# Substitutions in a minibinder against RuvC

The target is crossover junction endodeoxyribonuclease RuvC from the Patescibacteria group.

Target sequence: MKIIALDPGYDRCGLAILTRTETGKETLLASTCITTNKNDLFEERLFMVAKEFRVWLRQHKPDVCVLENLFFATNQKTAMRVAEARGALILTATELGIPIREFTPKQVKIAITGDGSATKKQVILMIPKLIHVPTKIQYDDEYDAIAIGLTASATFSSLAGFEHYPHK

Starting binder sequence: QEFYDDEDLAGLSGKAARYARRRRRILRRLFGLANKIAETDSPKRAKRYQQQHKAVLKELDLLEAEEAADAAEEDDQ

Every structure and effect described here comes from computation rather than measurement.

## Step 1: H53→F

What does H53→F do in the binder's second helix?

Result: The variant is predicted to bind far worse. H53 rests against target T113 and G114, but with phenylalanine the binder cannot be placed reliably. The larger, nonpolar ring may be a poor match for the polar backbone there. The starting design remains the running best.

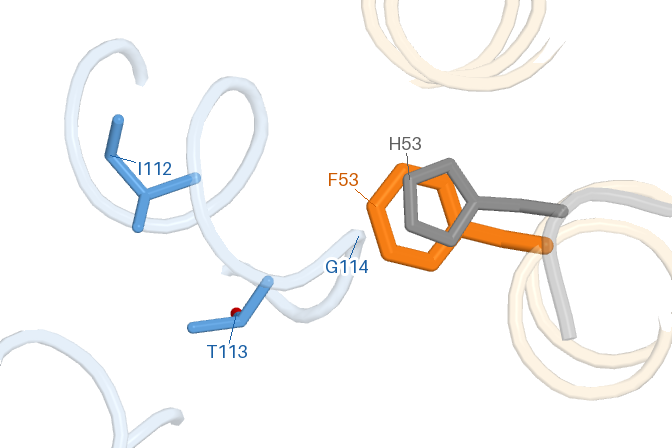
H53→F beside target I112, T113 and G114, with the old side chain gray, the new one orange and target residues blue. Dashes in these pictures mark polar contacts in a single prediction; the text counts only contacts that most of the models share.

## Step 2: E2→P

How does E2→P, in the binder's N-terminal loop, compare?

Result: It is expected to be a weaker binder and is not kept. E2 only grazes target T23 and G24, and proline makes no lasting contact. Elsewhere, binder H53 gains a hydrogen bond to the backbone of target T113. These changes do not readily explain the decline.

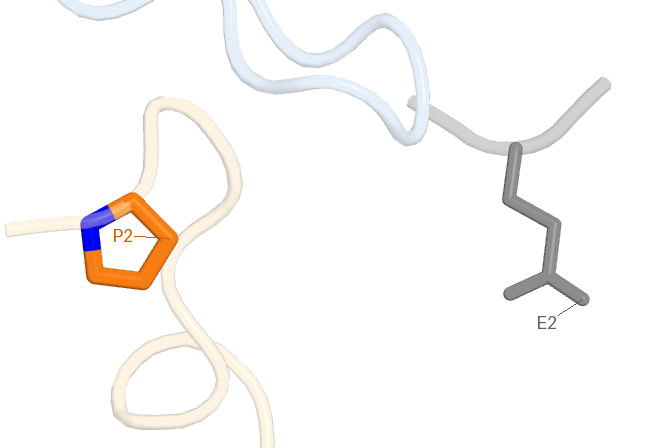
E2→P with the old binder laid onto the new pose and no target residue near enough to draw.

## Step 3: N35→Q

What follows from N35→Q in the binder's first helix?

Result: This is predicted to destabilize the complex greatly. N35 hydrogen bonds to the backbone of target A154, whereas the variant has no dependable placement. Glutamine keeps the amide but adds a carbon, so the bond may require asparagine's exact reach.

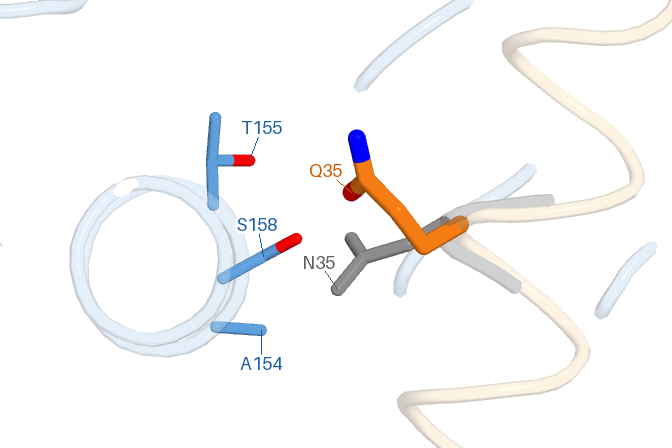
N35→Q near target A154, T155 and S158.

## Step 4: A46→R

How does the binder fare with A46→R in its second helix?

Result: Predicted binding is much worse. A46 has no consistent contact with the target, yet arginine leaves the binding mode uncertain. No direct contact accounts for this, although another positive charge in an already basic stretch might disturb the binder itself.

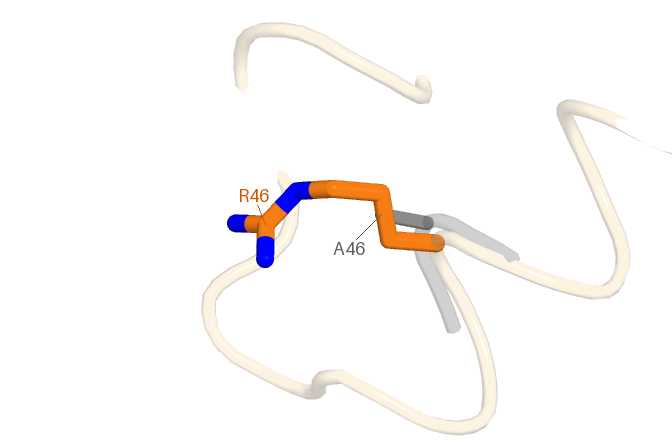
A46→R with the variant laid onto the earlier pose and no target residue near enough to draw.

## Step 5: N35→T

What happens with N35→T?

Result: A far weaker binder is expected, and no trustworthy arrangement of the complex emerges. Threonine can hydrogen bond, but its hydroxyl sits close to its own backbone and may fall short of target A154. Polarity alone does not seem to be enough.

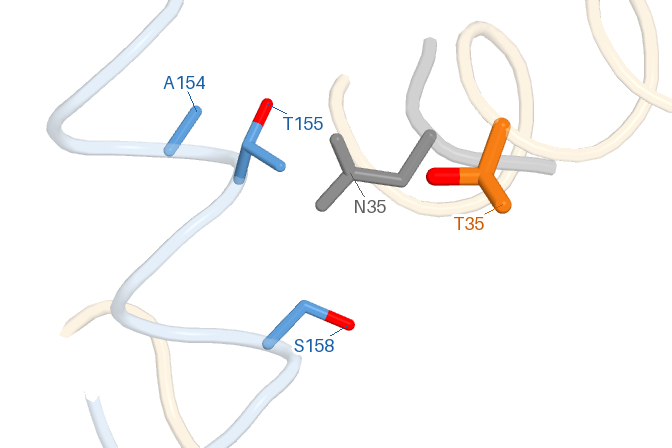
N35→T near target A154, T155 and S158.

## Step 6: N35→L

What is the effect of N35→L?

Result: The variant is predicted to bind much worse, with its position on the target unresolved. Leucine resembles asparagine in size, but its side chain cannot hydrogen bond to target A154. The three substitutions together suggest that both the amide and its reach matter, and N35 stays.

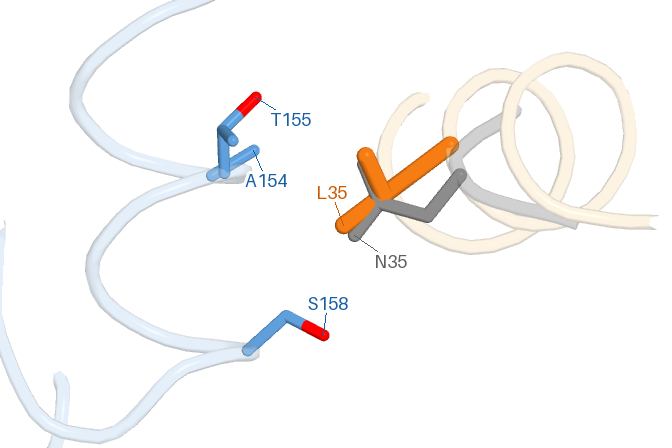
N35→L near target A154, T155 and S158.

## Step 7: L30→A

What does L30→A change in the binder's first helix?

Result: It is predicted to destabilize the complex severely. L30 makes only glancing contact with target L130, yet the alanine variant cannot be positioned with confidence. So small a contact hardly explains the loss. Leucine may also support the binder's own helices or neighboring interface side chains.

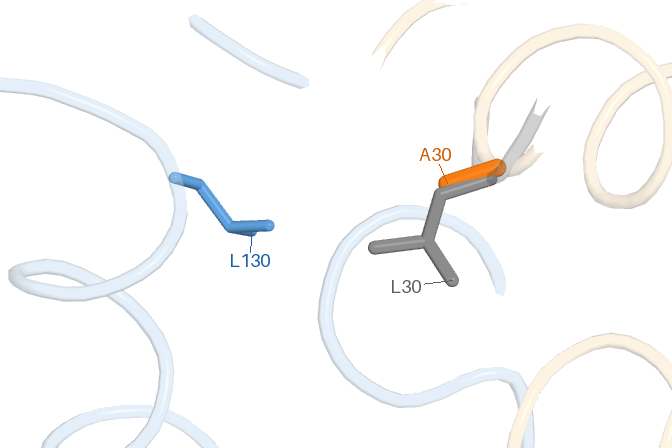
L30→A near target L130, with the variant laid onto the earlier pose.

## Step 8: D61→N

How does D61→N in the binder's second helix turn out?

Result: This variant is expected to be a much weaker binder. D61 forms a salt bridge with target K129, and the asparagine version lacks a reliable binding mode. Since asparagine has nearly the same shape but is neutral, the missing negative charge is the likely cause.

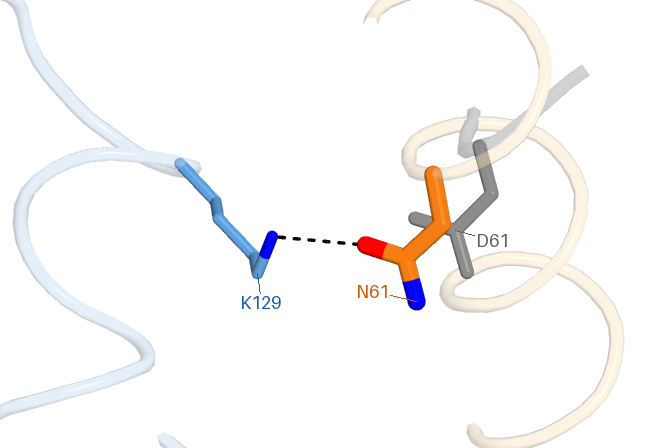
D61→N beside target K129.

## Step 9: L57→K

What comes of L57→K, also in the second helix?

Result: Binding is predicted to be far worse, with no clear placement for the binder. L57 lies against the hydrophobic side chain of target M126. Lysine brings a positive charge to that spot, close to the likewise positive target K129, which probably suits neither neighbor.

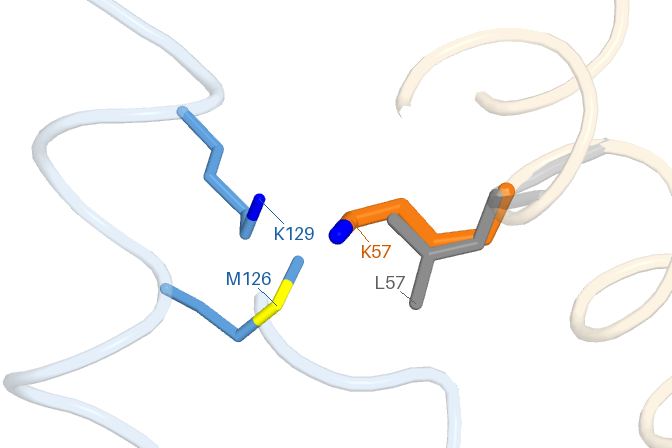
L57→K near target M126 and K129, with the variant laid onto the earlier pose.

## Step 10: R23→W

What does R23→W do in the binder's first helix?

Result: A large destabilization of the complex is predicted. R23 donates a hydrogen bond to the backbone of target K129, while the tryptophan variant has no well-defined position. A bulky, rigid ring system may fit poorly where a flexible, charged chain sits.

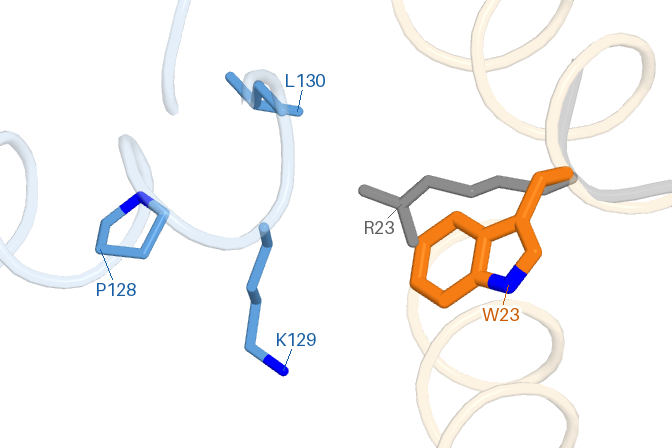
R23→W near target P128, K129 and L130, with the variant laid onto the earlier pose.

## Step 11: D61→S

How does D61→S compare with the running best?

Result: It is predicted to bind far worse, and the arrangement of the complex is uncertain. Serine is short and neutral, so it cannot replace the salt bridge to target K129. Along with step 8, this points to a need for negative charge at binder position 61.

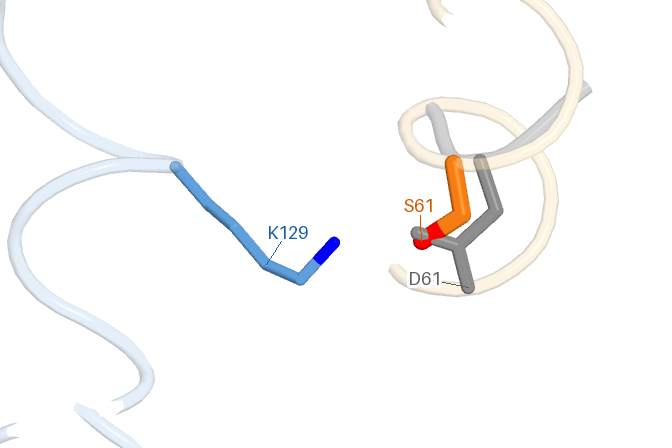
D61→S beside target K129, with the variant laid onto the earlier pose.

## Step 12: R23→Y

What is the outcome of R23→Y?

Result: The expectation is a much weaker binder, without a dependable placement. Tyrosine has a hydroxyl that could donate a hydrogen bond as arginine does to target K129, but it sits on a stiff ring. As with tryptophan, aromatic bulk or the lost charge could be responsible.

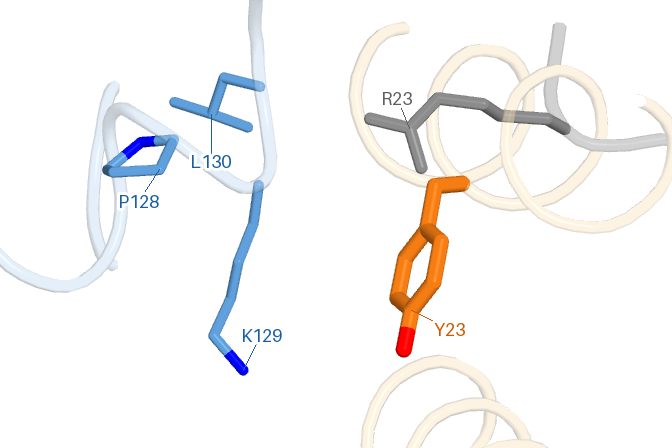
R23→Y near target P128, K129 and L130.

## Step 13: L27→Y

How does the complex respond to L27→Y in the binder's first helix?

Result: The substitution is predicted to destabilize it greatly. L27 makes a hydrophobic contact with target L130, and with tyrosine no convincing bound arrangement appears. The longer ring and polar tip may crowd this leucine pairing. The starting design is still the running best.

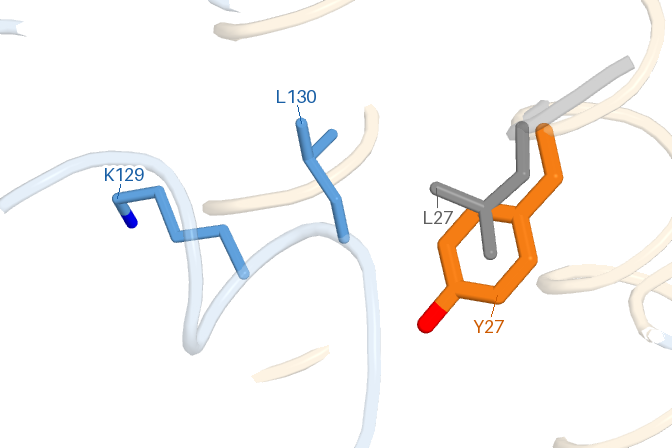
L27→Y near target K129 and L130, with the variant laid onto the earlier pose.

## Step 14: L57→V

What happens with L57→V?

Result: The variant is predicted to bind far better and becomes the running best. Valine keeps leucine's contact with target M126, but the binder shifts on the target. Two hydrogen bonds to the target backbone appear, from binder R28 to T23 and from binder H53 to T113.

A shorter side chain that remains hydrophobic, unlike lysine, may let the helices settle more snugly. The H53 bond is unlikely to explain the gain alone, since it also appears in step 2.

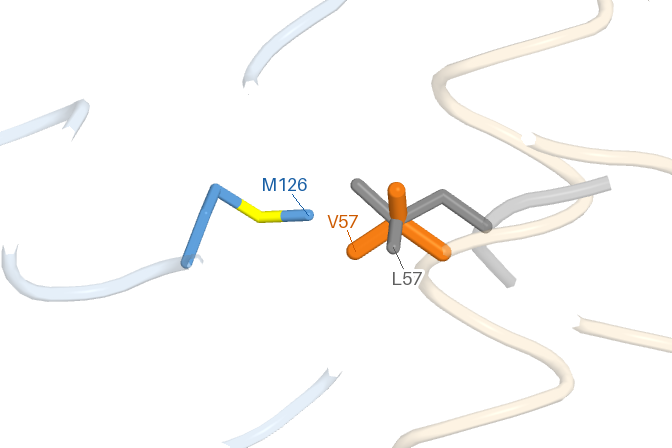
L57→V beside target M126.

## Step 15: F3→G

What does F3→G in the N-terminal loop do to the design carrying V57?

Result: Predicted binding is about the same, so F3 stays. In the running best, F3 leans on target P134, whereas glycine has no persistent contact. Binder R24 also comes close to the similarly charged target K25. The ring's contact therefore appears to contribute little.

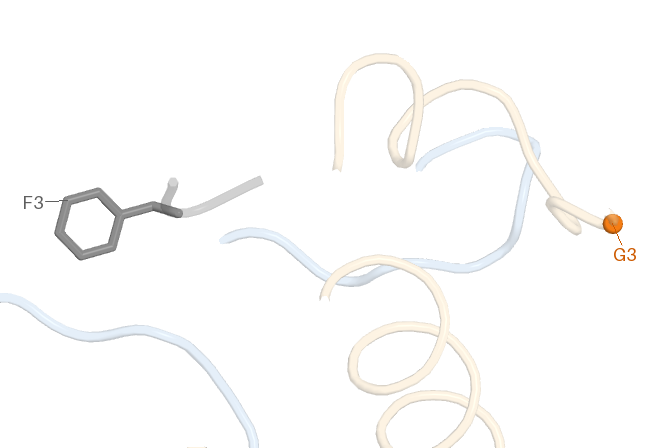
F3→G with the old binder laid onto the new pose and no target residue near enough to draw.

## Step 16: L27→I

How does L27→I fare alongside V57?

Result: This is expected to be a stronger binder, and it becomes the running best. Isoleucine keeps the contact with target L130, while binder R23 loses its hydrogen bond to the backbone of target K129. The contacts alone do not explain the gain. Isoleucine's branching may fit L130 better while avoiding tyrosine's bulk.

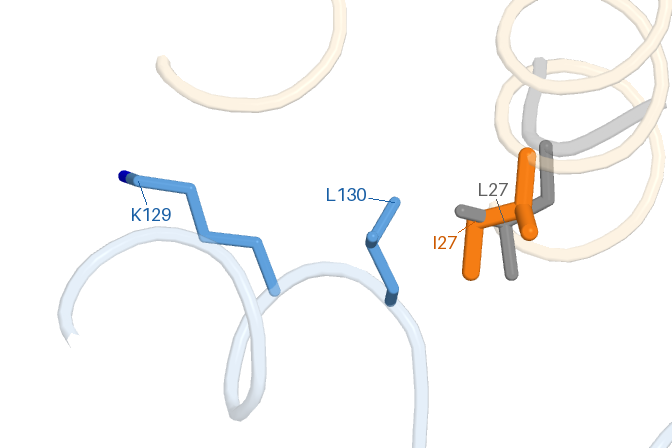
L27→I near target K129 and L130.

## Step 17: R23→K

What does R23→K do to the design carrying I27 and V57?

Result: The predicted stability of the complex is essentially unchanged, and R23 is retained. Arginine now only brushes target K129, and lysine makes no regular contact. A flexible, positive side chain seems sufficient here, though the aromatic substitutions were tested on the starting design, where R23 still made its hydrogen bond.

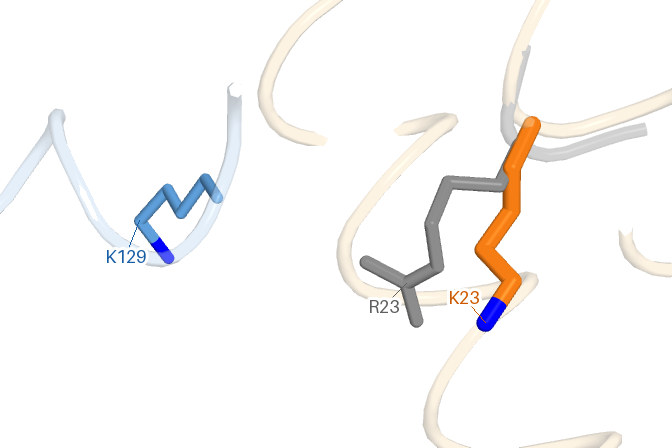
R23→K beside target K129.

## The final design and what RuvC wants

The best design carries L27→I + L57→V. It is predicted to bind far better than the starting design, and its interface is modelled with confidence.

Final binder sequence: QEFYDDEDLAGLSGKAARYARRRRRIIRRLFGLANKIAETDSPKRAKRYQQQHKAVVKELDLLEAEEAADAAEEDDQ

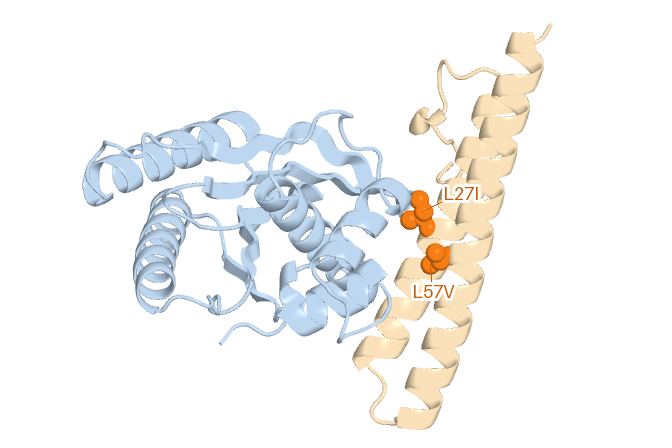
The final complex, with the target pale blue, the binder pale orange and the side chains that differ from the start as orange spheres.

The predictions favor compact, branched hydrophobic side chains at two binder positions: valine at 57 against target M126, and isoleucine at 27 against target L130. Around them, binder F31 contacts target L130, L150 and A154, binder A34 meets target A111, and binder I37 covers target I110 and G114. Binder R24 and L60 rest against target K25 and K129, respectively. These surrounding positions were not varied, so their preferences remain open.

Among polar contacts, the predictions favor asparagine at binder position 35 for the backbone of target A154, histidine at 53 for target T113 and G114, and negatively charged aspartate at 61 for target K129. Binder R28 and Q50, also untested, add hydrogen bonds to the backbone of target T23 and G114, respectively.

The predictions argue against aromatic rings at binder positions 23 and 27, phenylalanine at 53, lysine at 57, neutral replacements at 61, and even close relatives of asparagine at 35. They also favor keeping binder E2, L30 and A46, which shows that a residue with little or no target contact is not necessarily free to change.